Biochemist: How does a binder grip a surface crowded with charged side chains that water already solvates well? This site, on an antibiotic biosynthesis monooxygenase from Kangiellaceae, is mostly acidic, with arginines and leucines mixed in.

The target is: MIRVIIERVIQEGKLDDYHALIRQAKNKASNSAGFLTGEIFHVKDNPNHVIVMSCWDSFDTWEVWAESEHRLDLLDAIRPLLESDEKVTVLESSHLKS

The starting 83-residue minibinder is: MSEEEKIERVAELIREFNEEFAQDDPKSLAKMKRYFKELKDPNISLAQKHMVAKDMIRYARLIAKKKGKEALEMVKKIKKALQ

The two are predicted to dock like this:
Amino acid sequence: MIRVIIERVIQEGKLDDYHALIRQAKNKASNSAGFLTGEIFHVKDNPNHVIVMSCWDSFDTWEVWAESEHRLDLLDAIRPLLESDEKVTVLESSHLKS
Amino acid sequence: MSEEEKIERVAELIREFNEEFAQDDPKSLAKMKRYFKELKDPNISLAQKHMVAKDMIRYARLIAKKKGKEALEMVKKIKKALQ
């Protein structure tokens, strides 16, 4: 099980366009094999700094989605709305016990 | 090398990649043609052109996964050229 953090900075005045595209993309990602959860946030008091947090049963299932034509089409569509390229961080458990 | 020169080099390498590995895939070639058109657009910024080049490399990798190790090694070379 892995978690993926995606950070994007949306251009001023483009947030409504971004939300419309992300709503459609969330539906497609949630139907992918190995998808477990997904949630969409923004940084407190900074709505143009958006964050996607997702959980996948393995890195391989995330990679299949990440490199799918569906995700590449999303990246094509949102690219004009971004200030800069997205930052993707893939996390795995350190297996620390409390 | 300037950022413009790196992007031009990536475009050149992607043309070579398509010629060697993608000629039997007209759907992928059509997609790549749209990327080349975007790179020629005088109205997009250099930062946007850099993002287009990164997306071209991502699509090349999608093709290369169907074509095998030699194609995947060429995509690694292309990715390095953008760095």

Structural biologist: It has to repay the cost of displacing that water. All structures and outcomes here are computed, not measured.

Biochemist: If we make Gln48Thr in the binder, do we lose affinity?

Structural biologist: Yes, predicted affinity falls. Gln48, on helix 3, hydrogen-bonds to the backbone of target Arg79. Threonine may be too short to reach, though the variant has no reliable pose to inspect.

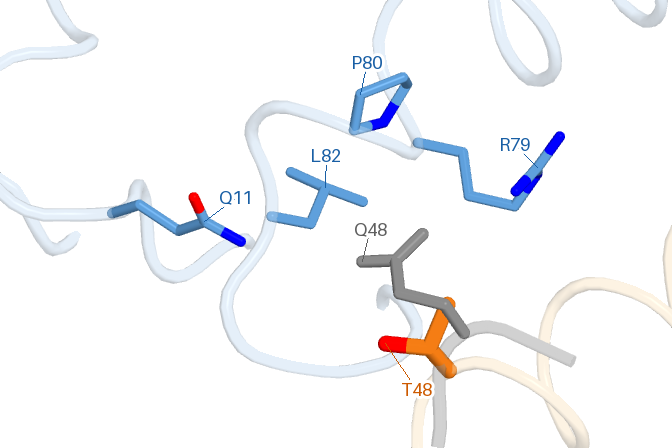
Gln48Thr near target Arg79, Pro80 and Leu82, with the old side chain gray, the new orange and target residues blue. Here and below, any dashes link polar atoms that lie close in one sampled model; some don't hold up in repeat predictions, and the text doesn't count them.

Biochemist: True or false: Glu38Asp+Met51Ile would outperform the parent sequence.

Structural biologist: False, it is predicted to underperform. Binder Glu38, on helix 2, pairs with target Arg79, while binder Met51 lies against target Arg79, Ser84 and Asp85. The variant's placement is uncertain, and neither edit can be blamed alone.

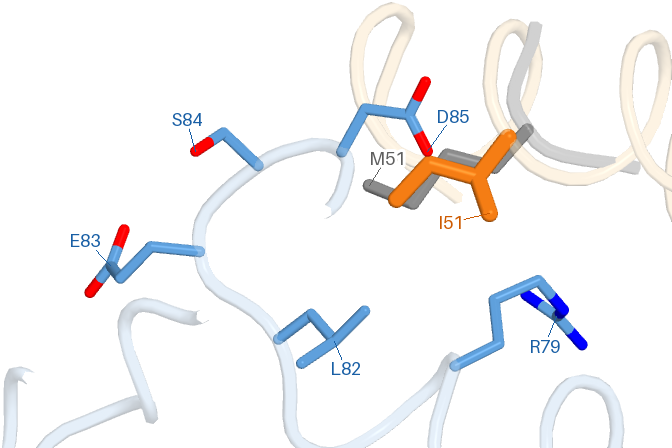
Met51Ile near target Arg79, Ser84 and Asp85.

Biochemist: What happens to binding with Leu62Glu?

Structural biologist: It is predicted to go down sharply, with no dependable pose. Binder Leu62 rests against target Leu72, and glutamate probably spoils that hydrophobic contact while bringing negative charge to acidic surroundings.

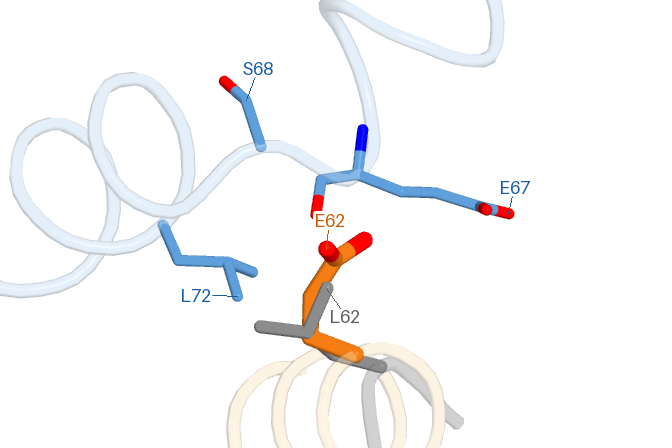
Leu62Glu near target Glu67 and Leu72.

Biochemist: Briefly, what is the expected effect of Lys65Tyr?

Structural biologist: It is expected to diminish binding. A salt bridge to target Glu67 becomes a hydrogen bond, suggesting that the charge matters.

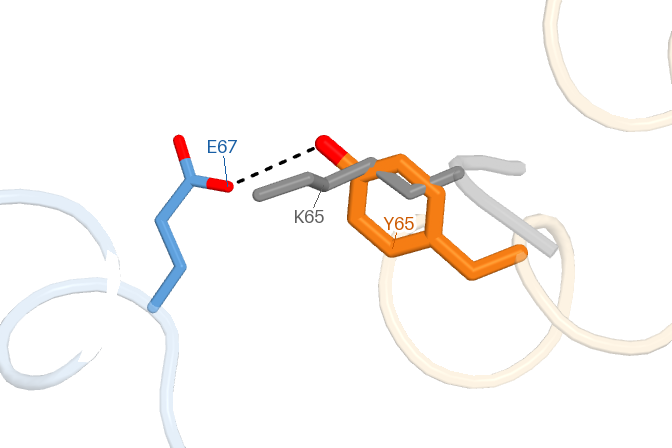
Lys65Tyr near target Glu67.

Biochemist: Judge Tyr35Asp+Val52Trp: does binding drop?

Structural biologist: Yes, modelled binding drops. Binder Tyr35 grazes target Asp76 and Arg79, and binder Val52 sits against that arginine. Repulsion or crowding could be responsible, but no trustworthy complex emerges.

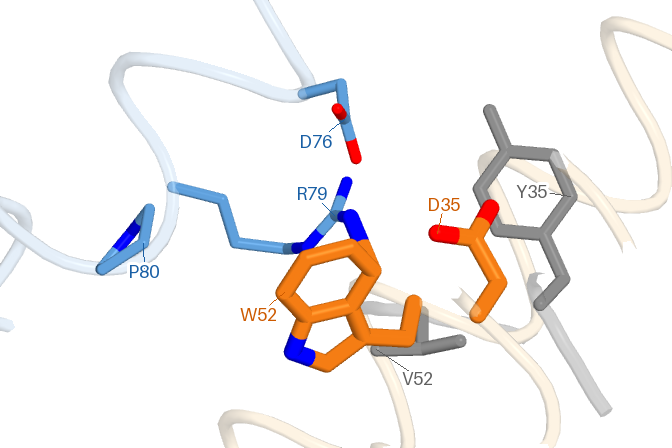
Tyr35Asp+Val52Trp near target Asp76, Arg79 and Pro80.

Biochemist: Do we lose affinity with Ala47Val+Arg61Lys?

Structural biologist: No, predicted affinity rises greatly, and this becomes the parent sequence. Val47 brushes target Glu83 and Ser84, where alanine had no lasting contact. Lys61 keeps arginine's packing and salt bridge with target Glu67. Binder Tyr59 also gains hydrogen bonds to the backbone of target Leu72 and Asp73. The credit cannot be divided between the edits.

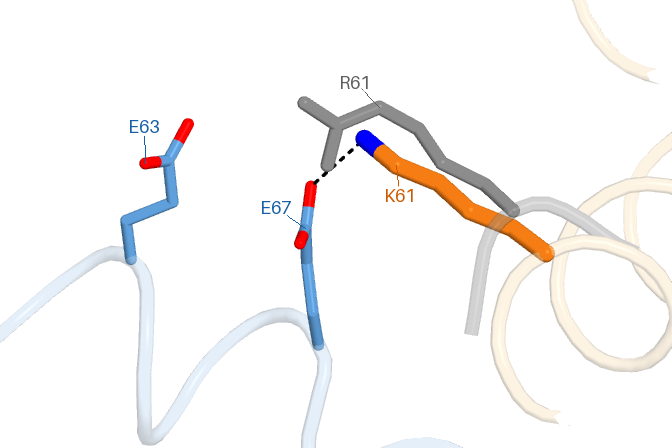
Arg61Lys near target Glu63 and Glu67.

Biochemist: True or false: Asp55Asn would outperform this new parent sequence.

Structural biologist: True, it is predicted to bind better, and we keep it. Asp55 forms a salt bridge with target Arg79 but sits near target Asp76. Asparagine touches both only lightly, and binder Gln48 gains a hydrogen bond to that arginine. Relieving repulsion plausibly outweighs the lost bridge.

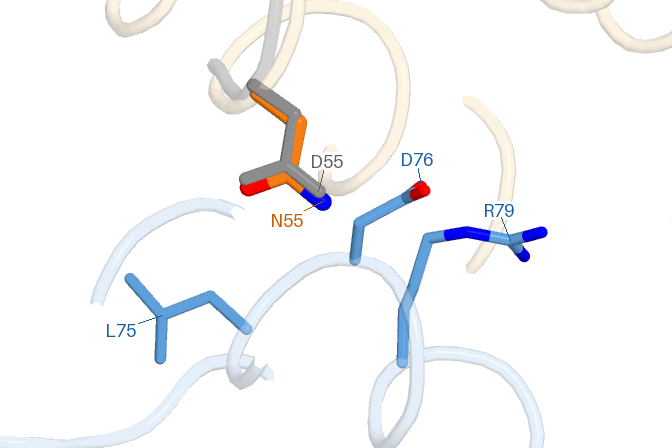
Asp55Asn near target Leu75, Asp76 and Arg79.

Biochemist: What happens to binding with Leu62Ile?

Structural biologist: It goes up in the prediction, so the edit carries forward. Both side chains contact target Glu69 and Leu72, but binder Asn55 now meets target Leu72 and hydrogen-bonds to target Asp76. The helix may settle better, although the binder loses Tyr59's backbone hydrogen bonds and Arg34's bridge to target Asp76, and its Arg58 approaches the like-charged target Arg71.

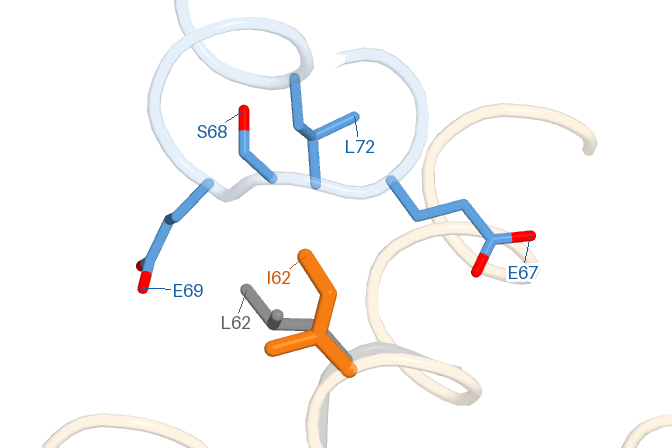
Leu62Ile near target Glu69 and Leu72.

Biochemist: In short, what should Glu38Tyr do?

Structural biologist: It is expected to diminish binding greatly, leaving no credible pose. Tyrosine cannot replace glutamate's salt bridge to target Arg79, and its bulk may also interfere.

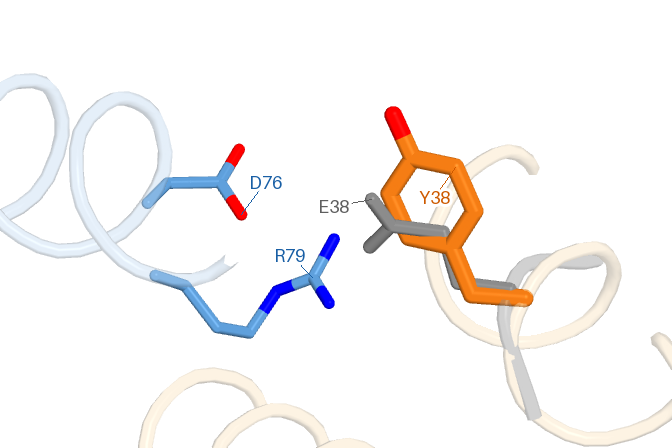
Glu38Tyr near target Asp76 and Arg79.

Biochemist: Judge Val52Ala: does binding drop?

Structural biologist: Yes, computed binding drops steeply. Alanine still touches target Arg79, but presumably supports it less well. Binder Lys31 loses its bridge to target Asp76, and binder Asn55 loses its new contacts, although Tyr59 regains its bonds to the target backbone.

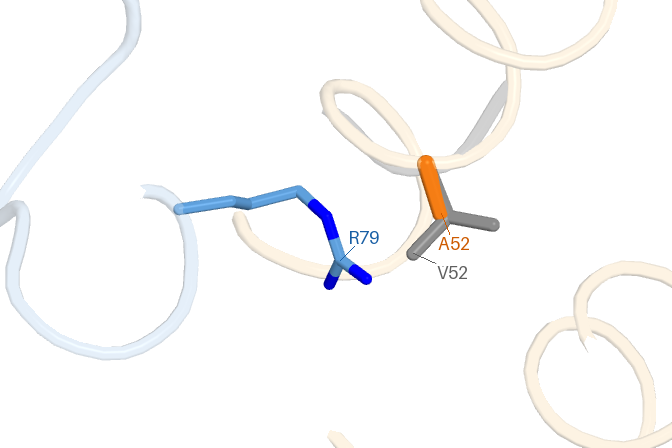
Val52Ala near target Arg79.

Biochemist: If we make Met51His, do we lose affinity?

Structural biologist: No, predicted affinity is about the same, so the parent sequence stays. Histidine keeps methionine's packing against target Arg79, Leu82 and Asp85, loses Ser84, and adds a hydrogen bond to Asp85, perhaps an even trade.

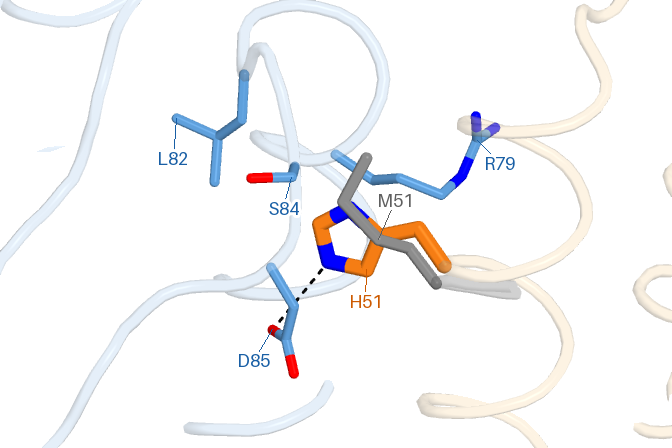
Met51His near target Arg79, Leu82, Ser84 and Asp85.

Biochemist: True or false: Val52Arg would beat the parent sequence.

Structural biologist: False, it is predicted to bind far worse, and cannot be placed reliably. A long cation replacing valine against target Arg79 probably brings both crowding and repulsion.

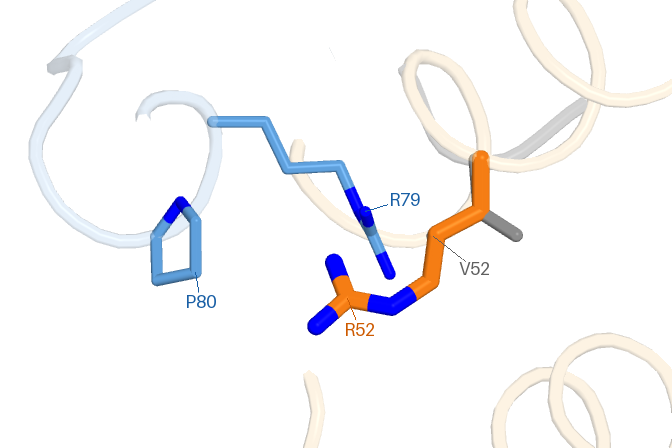
Val52Arg near target Arg79 and Pro80.

Biochemist: What happens to binding with Lys65Arg?

Structural biologist: It is predicted to stay put, and lysine remains. Arginine preserves the salt bridge to target Glu67, adding packing and a hydrogen bond to its backbone without evident benefit. Positive charge seems to be what counts.

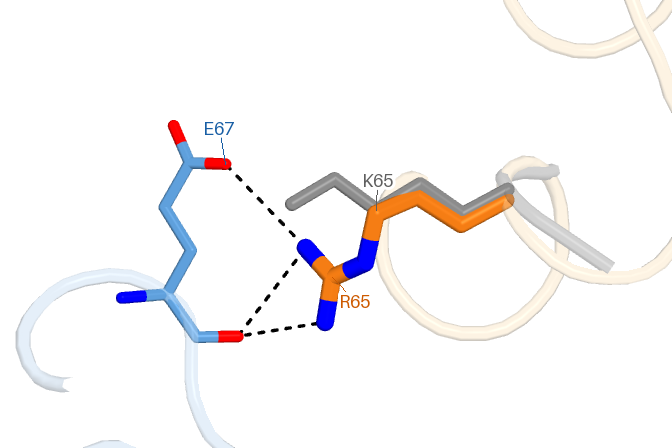
Lys65Arg near target Glu67.

Biochemist: A short answer on Gln48Glu: what is the expected effect?

Structural biologist: Weaker binding is expected. Glutamine lies against target Arg79 and hydrogen-bonds to its side chain, its backbone and the backbone of target Leu82. Glutamate offers only a salt bridge to that arginine, probably because it cannot donate hydrogen bonds to backbone carbonyls.

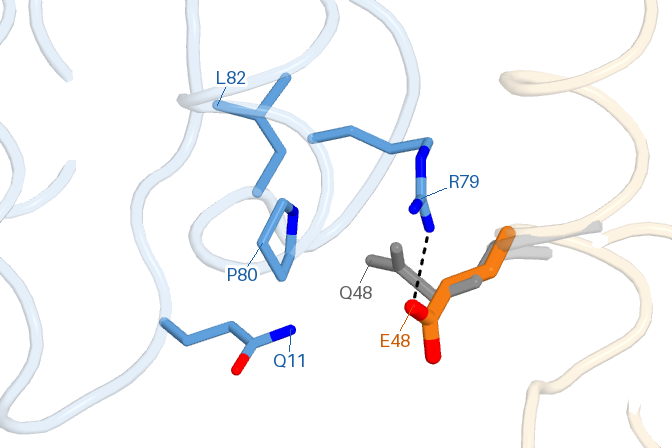
Gln48Glu near target Arg79 and Leu82.

Biochemist: Judge Val52Trp+Lys61Arg: does binding drop?

Structural biologist: Yes, the predicted drop is large. Tryptophan spreads from target Arg79 onto Asp76, while Arg61 keeps the bridge to target Glu67 but not the packing. Binder Lys31 and Glu38 lose their bridges to target Asp76 and Arg79, and binder Met51 leaves target Leu82. The indole may wedge the surfaces apart, but it is never tested alone.

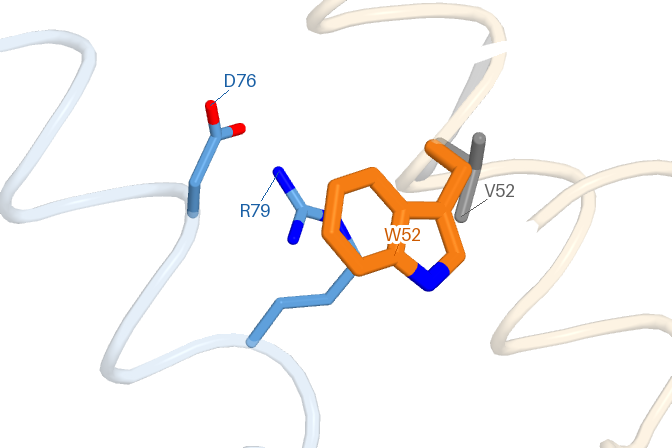
Val52Trp near target Asp76 and Arg79.

Biochemist: Does Val52Thr cost us affinity?

Structural biologist: No, modelled affinity is roughly kept, and valine stays. Packing against target Arg79 gives way to a hydrogen bond with it. Threonine shares valine's size and branching, which suggests that shape matters here.

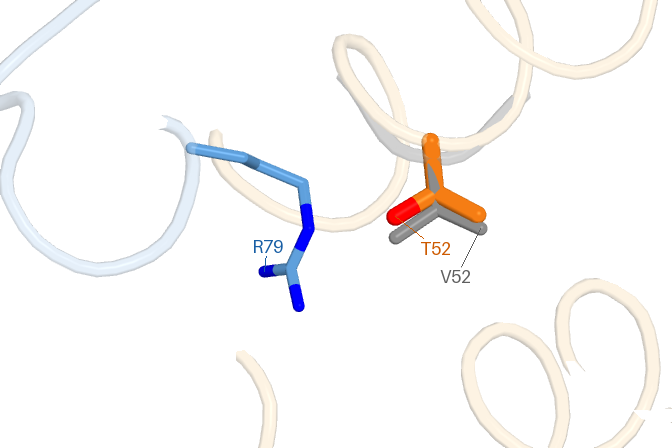
Val52Thr near target Arg79.

Biochemist: True or false: Ile44Val+Arg58Glu would outperform the parent sequence.

Structural biologist: False, it is predicted to fall far short. Binder position 44, in a loop, makes no persistent contact either way. Arg58 lies across target Leu72 and Leu75, whereas glutamate reaches only Leu72. Binder Lys31 and Asn55 lose their hold on target Asp76, though binder Tyr59 gains hydrogen bonds. Lost packing and added negative charge may outweigh relief from target Arg71, but the edits are not separated.

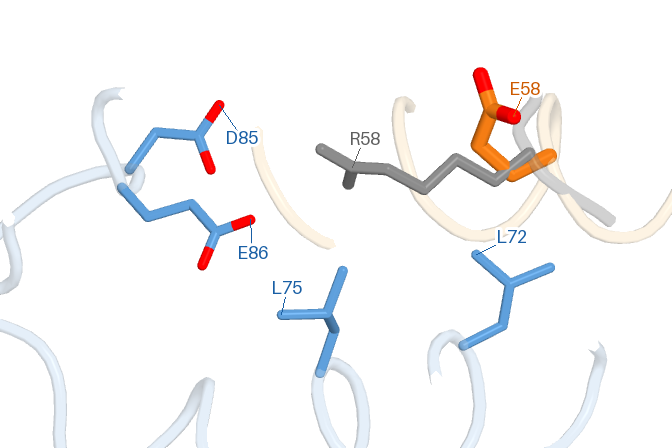
Arg58Glu near target Leu72, Leu75 and Asp85.

Biochemist: Which design is best overall?

Structural biologist: Ala47Val+Asp55Asn+Arg61Lys+Leu62Ile, predicted to bind far better than the start, with a confidently modelled interface.

Its sequence is: MSEEEKIERVAELIREFNEEFAQDDPKSLAKMKRYFKELKDPNISLVQKHMVAKNMIRYAKIIAKKKGKEALEMVKKIKKALQ

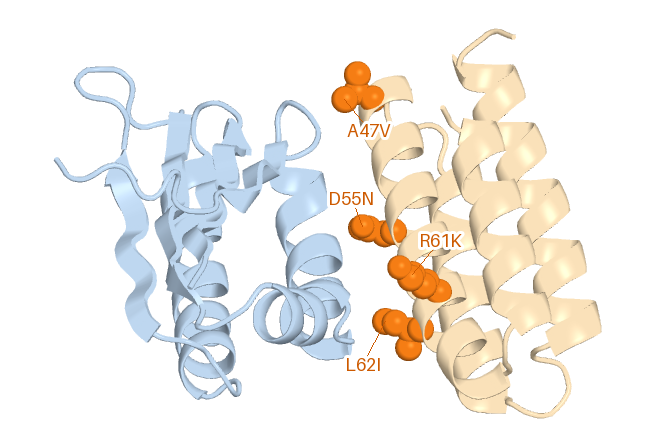
The final complex, with the target pale blue, the binder pale orange and side chains that differ from the start as orange spheres.

Biochemist: So what does this target want from a binder?

Structural biologist: The predictions favor surrounding target Arg79 with binder Glu38 for charge, Gln48 for hydrogen bonds, methionine or histidine at 51, and a small branched residue, valine or threonine, at 52. Around target Leu72 and Asp76, they favor the binder's neutral Asn55 and hydrophobic Ile62, with Arg58 and Tyr59 supplying packing and Lys31 and Tyr35 engaging the aspartate. Target Glu67 suits positive residues at binder 61 and 65, though Lys61's advantage appears only alongside Val47.

They disfavor acids at binder 48, 55, 62 and probably 58, tyrosine in place of the charges at 38 and 65, and shrinking or greatly enlarging 52. An extra salt bridge or hydrogen bond does not by itself mean better predicted binding, so check the fit and the neighboring charges.